# A nanobody against an HMG box protein from Diversispora epigaea

Target, an HMG box domain-containing protein (possibly one domain of it): MSTKKKVETIIVKFSPKIGIQVPVPTLDYIRQNNLDSMSNRSDTFFYNAAYMLFFNTLQKSVRTNSKIQDNNLALASVIAWRKASNEYRLEFARLAREVGIDN

Starting nanobody: EVQLVESGGGLVQPGGSLRLSCTASGMISDVLASGWYRQAPGNQRELAATINMFGMKIYADSVKGRFTISRDKNTVYLQMNSLKPEDTAVYYCHLFVEVSDDIYESYWGQGTQVTVSS

Backbone model:
């Protein structure tokens, strides 16, 4: 009956030997790093704010690791997002609402 | 069985534009990403542009600002502007699909030639 909220972390794999840890970020980290930016926004009709926040978080982590080429982000992020737990995805949905990009 | 039909290639002068299209037919369940790869003679096939199922786009540095990828239902498009001789290549449509849990497949078009020459 003691429950301690844990920050869930997933590993986004780019190859069998290369993975990037992606914890759920804090609001302060999101704002300090402009992870709510719409610069990567698609011209599609659908807008998934939770995924976009996740993508921007992953992209930030990749930019600090010179072993990973950006051209793999689109696919690796989709695979990882689809395999993530519902709780992990819900955390990003909550964060997107809190920063005002989900409305 | 998935079939990809590409069109829009051809011969164009430098500075010109072309629009490639690729329409997928057949039973396709989970397309995770669609895109265009290109291969010039003597080179390996390289990514030009990709768009994933959530609409996020990635471009090769060599085409950023000149090429625009888009998708409408089962068709993926590549608008190529300000074409240069170094864009000369065979362009291949590519679909990345999850065919069953954690099993992925790539589907490739036949390729369409783009030639940029005076």

The site is mostly helical. Target Y51, F55, A74, L75, V78, I79 and W81 offer a hydrophobic surface, bordered by polar N71, basic R82 and K83, and a loop around S42.

Structures and verdicts on binding all come from computation, not measurement. Numbering is sequential along each chain, with no antibody scheme. Mutations are always in the binder, and each mutant is compared with the parent, the best design so far.

## The edges of the site

In I51→V/Y104→D, binder I51 only grazes target S42 and T44, while Y104 rests on target I79. The mutant is predicted to be about on par with the parent, which stays. Neither new residue keeps a steady contact, though binder I58 picks up target L73. The tyrosine's packing appears dispensable here.

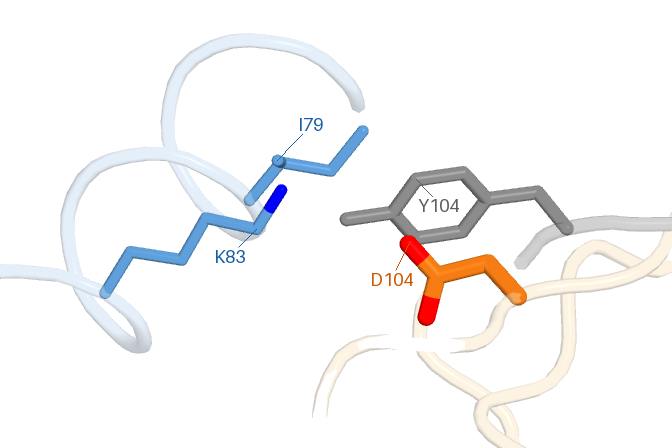
Y104→D near target I79 and K83, with the old side chain gray, the new one orange and target residues blue. These views use one predicted model apiece and draw its polar contacts as dashes; the discussion ignores those that don't recur across predictions.

I58→A shortens a CDR2 side chain lying against target N71. The mutant binds more tightly in the model and becomes the parent. Alanine still reaches N71, while the salt bridge from binder K57 to target D43 disappears. A methyl group may fit this polar edge more easily, but the contacts do not explain the gain.

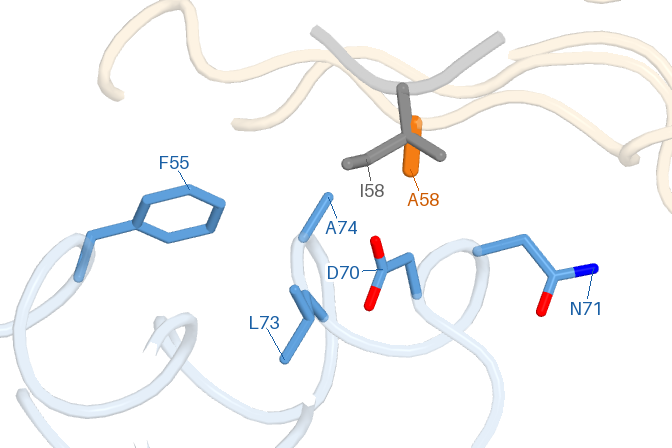
I58→A beside target D70, N71 and L73.

## The helical face around target V78

N52→V/D102→Q changes an asparagine that hydrogen-bonds to target Y51 and the A74 backbone and packs against A74 and V78, plus an aspartate brushing target K83. The pair is expected to make the binder inferior to the parent. V52 keeps the packing but cannot form those bonds, and the pose shifts. Q102 bonds to the target R82 backbone, while binder D30 loses its salt bridge to R82. Losing the asparagine's anchoring is a plausible cause.

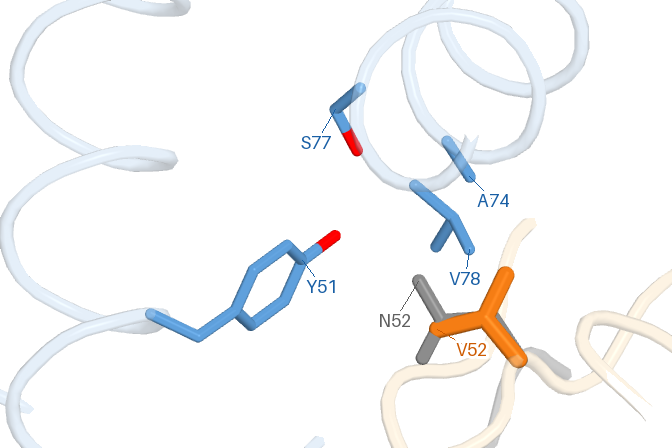
N52→V among target Y51, A74, S77 and V78.

In L32→S/Y59→G, the CDR1 leucine leans on target V78 and R82, and the tyrosine skims target N71. The predicted hold loosens. S32 hardly reaches the helix, G59 has no steady contact, and the binder shifts, losing the salt bridge from its D30. Either reduced packing or a more flexible CDR2 could be responsible.

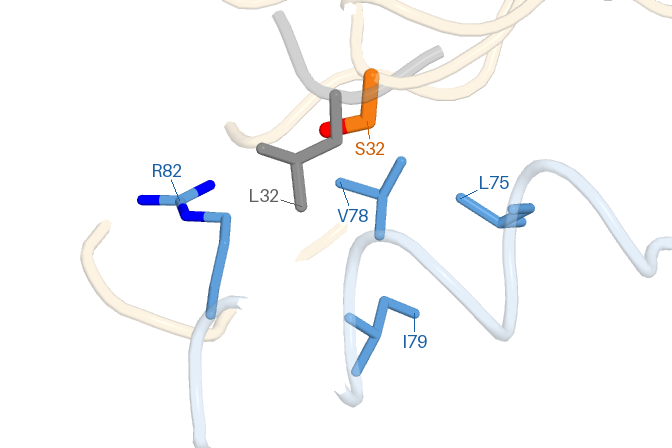
L32→S facing target L75, V78, I79 and R82.

L32→R/F54→I replaces the same leucine and a phenylalanine nestled among target N48, Y51, V78 and W81. This is predicted to be a far poorer binder, and no reliable pose emerges. Arginine would bring positive charge near target R82, and isoleucine lacks the flat ring, so both are suspects.

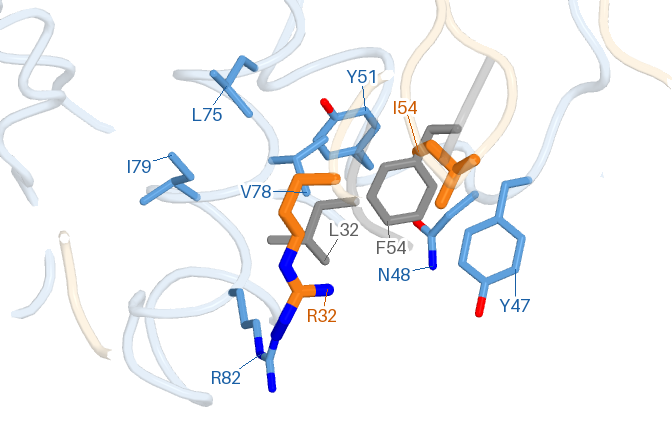
L32→R/F54→I with target N48, Y51, V78 and R82.

F54→S changes that phenylalanine alone, at its seat by target Y51 and W81. The mutant is computed to bind far more loosely, again without a convincing pose. A small hydroxyl side chain presumably leaves this aromatic pocket empty, which points to F54 as an anchor.

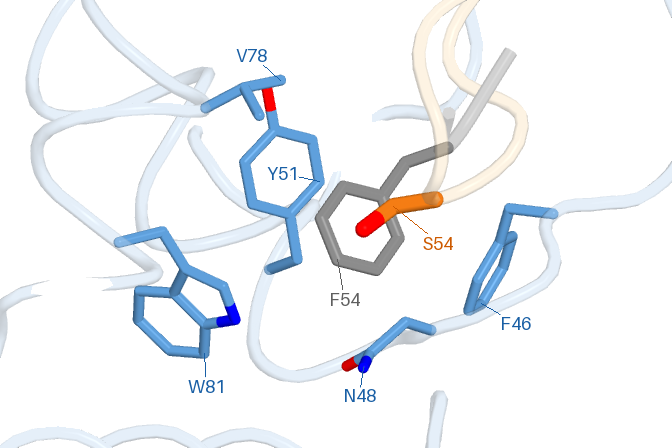
F54→S among target N48, Y51, V78 and W81.

L32→N puts an amide where leucine meets target V78 and R82. Predicted binding is about level with the parent, which is kept. N32 still touches V78. Binder D30 loses its salt bridge, but binder L47 gains a backbone hydrogen bond to target N71, and binder K64 pairs with target D70. These may compensate; position 32 evidently need not be hydrophobic.

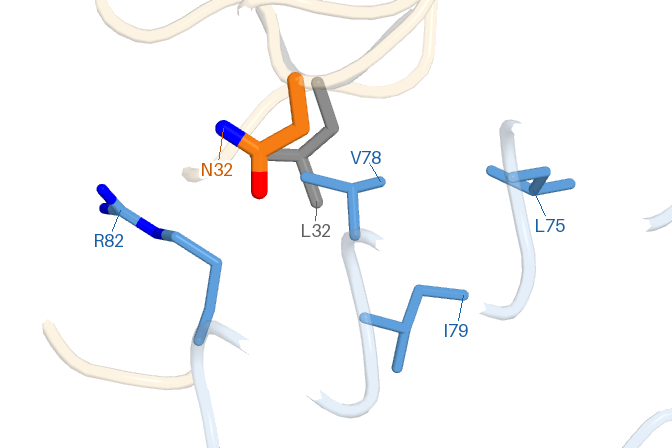
L32→N facing target L75, V78, I79 and R82.

## CDR2 against target Y51 and F55

L32→M/M56→I alters the leucine on target V78 and R82 and a methionine lying across target Y51, M52 and F55. The modelled hold tightens, and both mutations are carried forward. M32 adds target I79 to its contacts, and I56 adds target N40 and A74. Broader packing probably helps, though the credit cannot be divided.

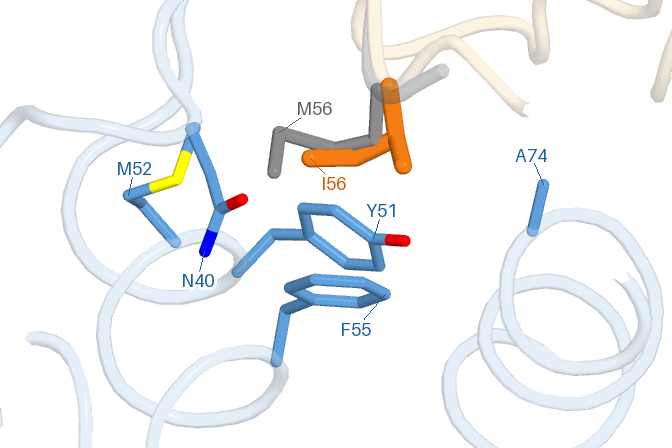
M56→I against target N40, Y51, M52, F55 and A74.

I56→L/Y104→P changes that newly placed isoleucine and the tyrosine on target I79. The prediction is a much poorer binder. L56 keeps target F55 and A74 but leaves N40, Y51 and M52, and P104 makes no steady contact. Since aspartate was tolerated at 104, the leucine's different branching or proline's backbone constraint is a likelier cause than the missing tyrosine.

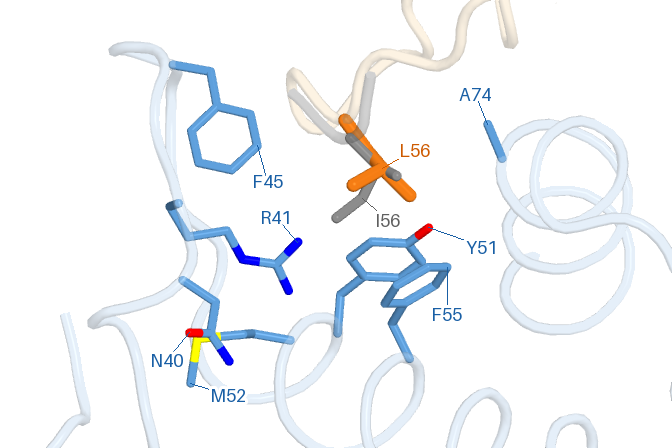
I56→L near target Y51, M52, F55 and A74.

In G55→L/F96→L, the glycine backbone hydrogen-bonds to target S42, and the CDR3 phenylalanine covers target L75 and I79. The mutant binds more loosely in the model. L55 loses the bond and merely brushes target Y47, while L96 retains only I79. The CDR2 turn may need glycine's flexibility, or the smaller residue at 96 may cover too little.

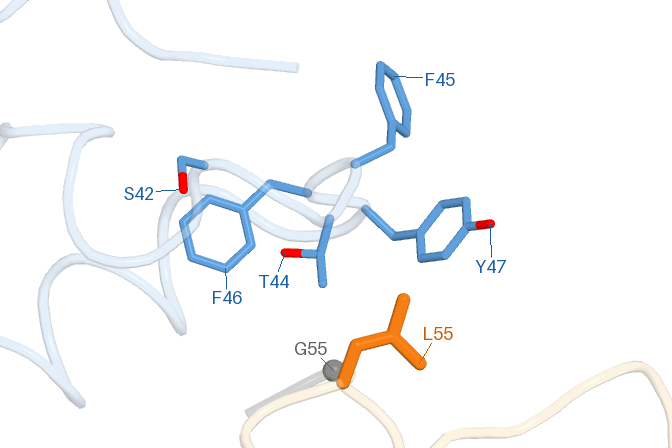
G55→L by target S42, T44, F46 and Y47.

N52→Q/G55→W lengthens the asparagine bonded to target Y51 and A74 and enlarges the glycine by target S42. The pair is expected to leave the binder far inferior, and no trustworthy pose is found. Glutamine may overshoot the hydrogen-bond partners, and tryptophan may crowd the turn.

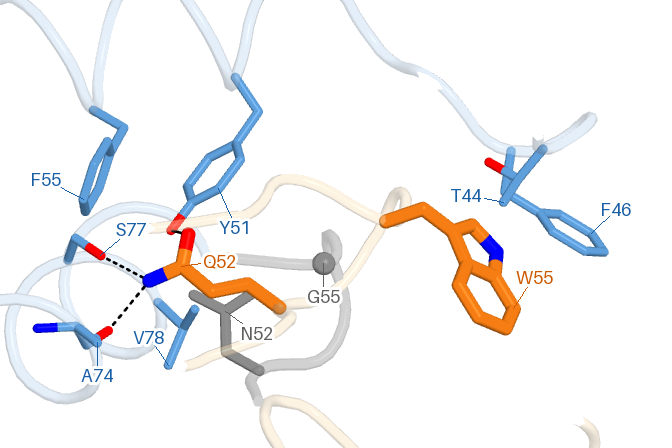
N52→Q/G55→W with target T44, F46, Y51 and A74.

## Around target N71

In A33→Q/V97→I, the alanine only just reaches target L75, and the valine has no steady target contact. The predicted hold tightens, making this the parent. Q33 hydrogen-bonds to the target N71 backbone and packs along L75. Binder L47 and T50 settle on N71 and binder M53 on target R82, while binder M32 leaves target V78 and I79 and binder G55 loses its bond. Glutamine's reach is the visible explanation, but I97, still away from the target, could act indirectly.

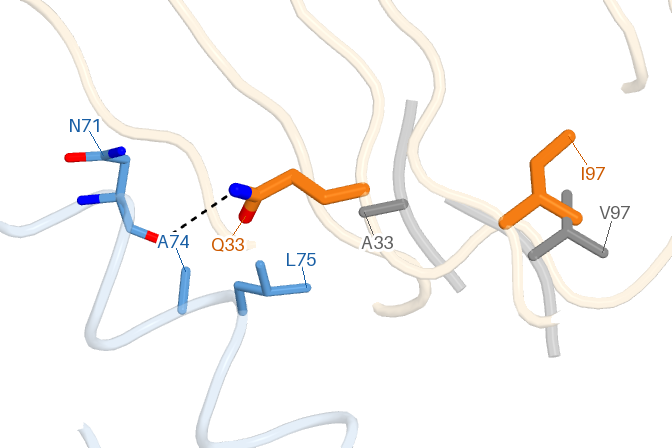
A33→Q/V97→I with target N71, A74 and L75.

T50→N/K57→H replaces the threonine against target N71 and a lysine grazing target S42. The mutant is predicted to be a poorer binder. N50 scarcely touches N71, H57 has no steady contact, and binder Q33 loses its hydrogen bond. Threonine may help seat N71 where the glutamine can reach it.

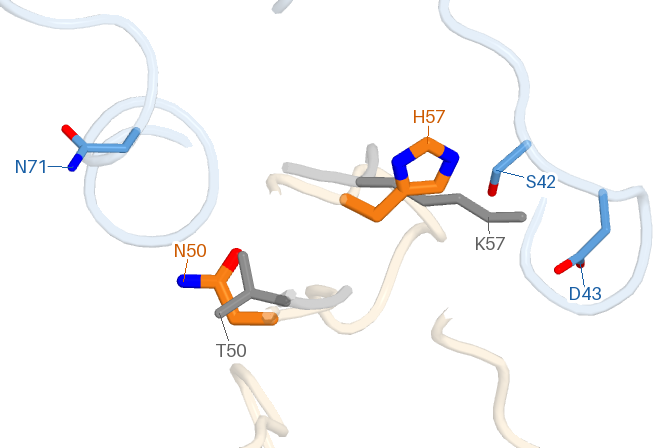
T50→N/K57→H with target S42, D43 and N71.

T50→N/I56→L pairs the same change by target N71 with one at the isoleucine on target Y51, M52, F55 and A74. Computed binding is far looser. Binder Q33 again loses its bond, and L56 trades Y51 and M52 for target T44 and F46. Both leucine mutants leave the same residues and fare very poorly, suggesting that shape matters at 56.

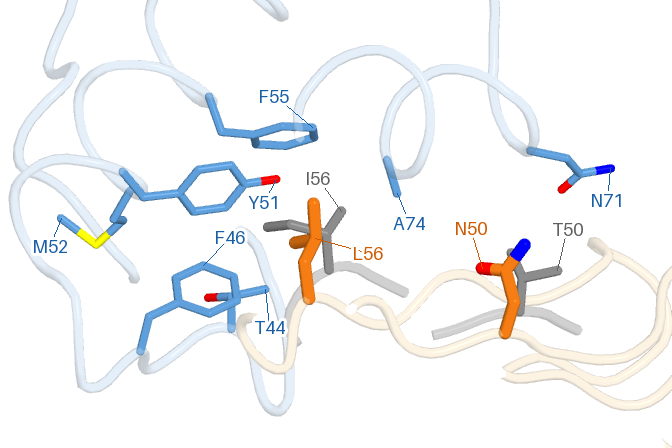
T50→N/I56→L with target F46, Y51, M52, F55 and N71.

## Near target R82 and the CDR2 turn

In M53→V/D102→E, the methionine touches target V78 and R82, and the aspartate forms a salt bridge with target K83. The mutant is expected to be on par with the parent and is not adopted. V53 keeps V78, and E102 preserves the bridge. Binder D30 loses its salt bridge, while binder M32 regains target V78 and I79. These conservative changes seem to balance out.

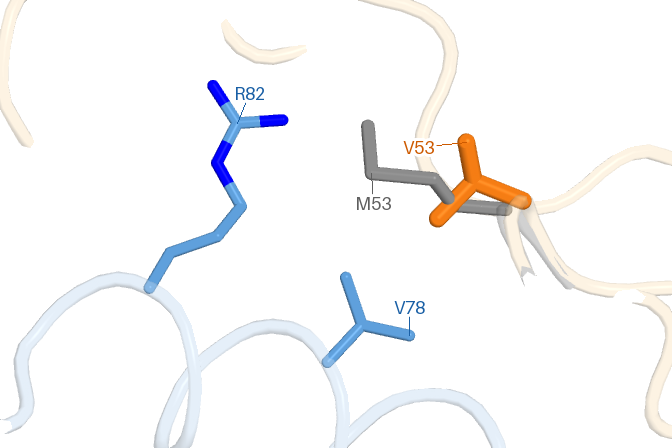
M53→V beside target V78 and R82.

F54→N/G55→P changes the ring seated by target Y51 and W81 and the glycine now skimming target N40 and T44. The modelled hold loosens sharply, with no dependable pose. As with serine, losing the ring could suffice, and proline may also distort the turn.

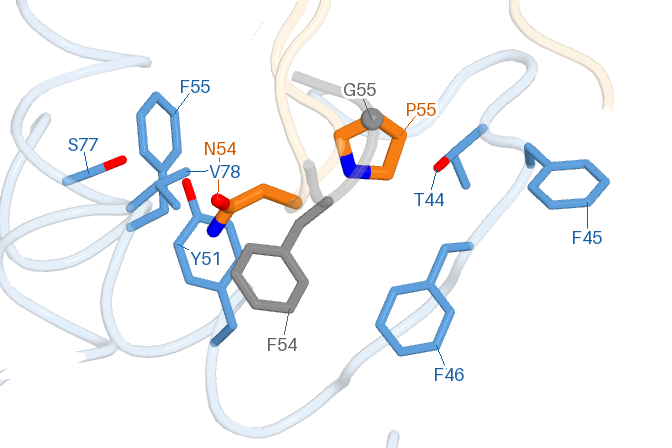
F54→N/G55→P laid onto the parent's pose, near target F46, Y51 and V78.

M32→L/Q33→A restores the starting residues where methionine touches target R82 and glutamine engages target N71 and L75. The prediction is a poorer binder. L32 reaches target V78 and R82, but A33 cannot make the hydrogen bond, and binder T50 leaves N71. With I97 still present, this supports a contribution from the CDR1 pair, plausibly through Q33.

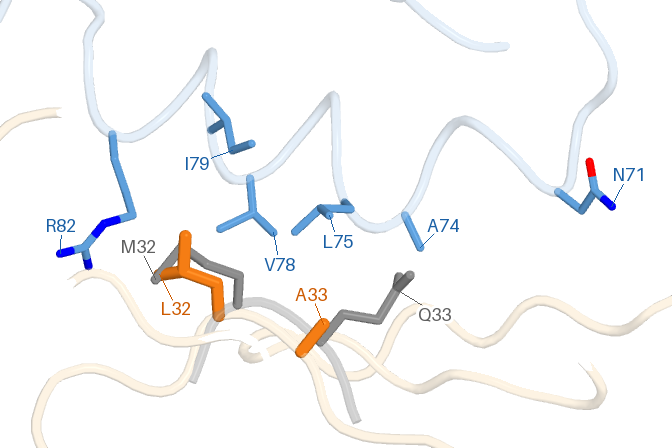
M32→L/Q33→A along target N71, L75, V78 and R82.

G55→R/F96→G replaces the glycine near target N40 and T44 and the phenylalanine on target L75. The mutant is computed to bind far more loosely and cannot be placed with confidence. Bulk in the turn and a gap over L75 are both credible causes.

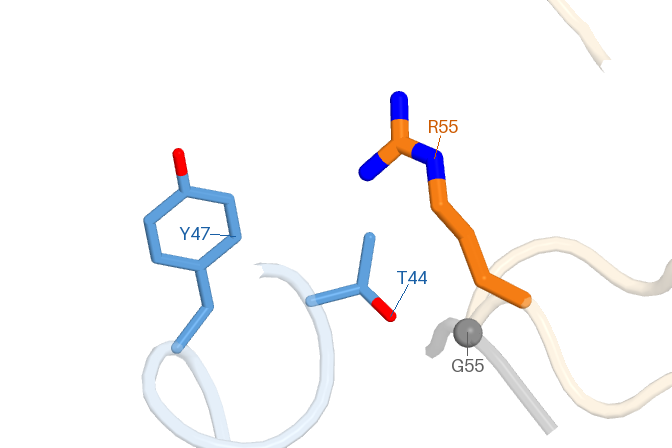
G55→R near target T44 and Y47.

Q33→I/I56→M changes the glutamine bonded to target N71 and the isoleucine on target Y51, M52, F55 and A74. The pair is expected to make the binder far inferior. I33 keeps target L75 but cannot hydrogen-bond through its side chain, M56 swaps A74 for target N40, and binder T50 leaves N71. Hydrophobic contact alone appears not to replace what this pair provides.

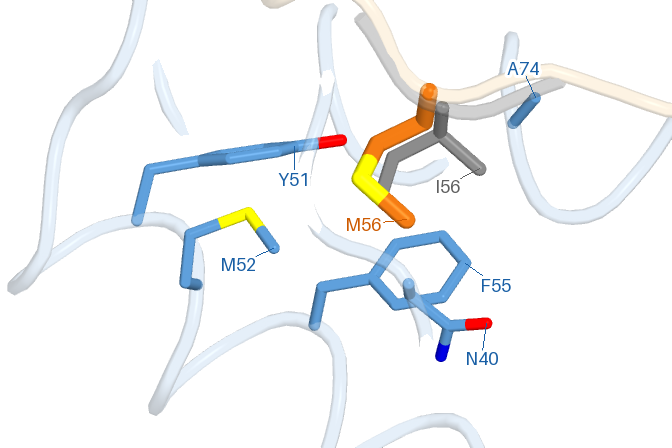
I56→M against target N40, Y51, M52, F55 and A74.

## What the target wants

The best design carries L32→M/A33→Q/M56→I/I58→A/V97→I. It is predicted to bind far better than the start, with a confidently modelled interface.

Its sequence: EVQLVESGGGLVQPGGSLRLSCTASGMISDVMQSGWYRQAPGNQRELAATINMFGIKAYADSVKGRFTISRDKNTVYLQMNSLKPEDTAVYYCHLFIEVSDDIYESYWGQGTQVTVSS

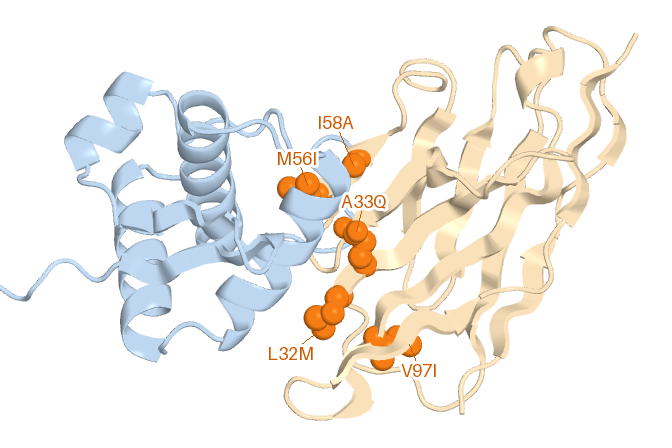
The final complex, with the target pale blue, the binder pale orange and side chains that differ from the start as orange spheres.

The predictions favor an interface centered on CDR2: an aromatic F54 among target Y51, V78 and W81, a short amide at 52 bonding to target Y51 and the A74 backbone, and a beta-branched I56 across target Y51, M52 and F55. Around target N71, they favor glutamine at 33, threonine at 50 and a small side chain at 58. Binder F96 covers target L75, and acidic residues at 30, 98 and 102 face target R82 and K83, although the D30 bridge can be lost at little predicted cost. Binder positions 32, 53 and 104 allow some variation.

The clearest thing to avoid is a small polar residue in place of F54. The predictions also disfavor replacing N52 or G55, shrinking F96 and putting leucine at 56, though each of those was tried only alongside another mutation.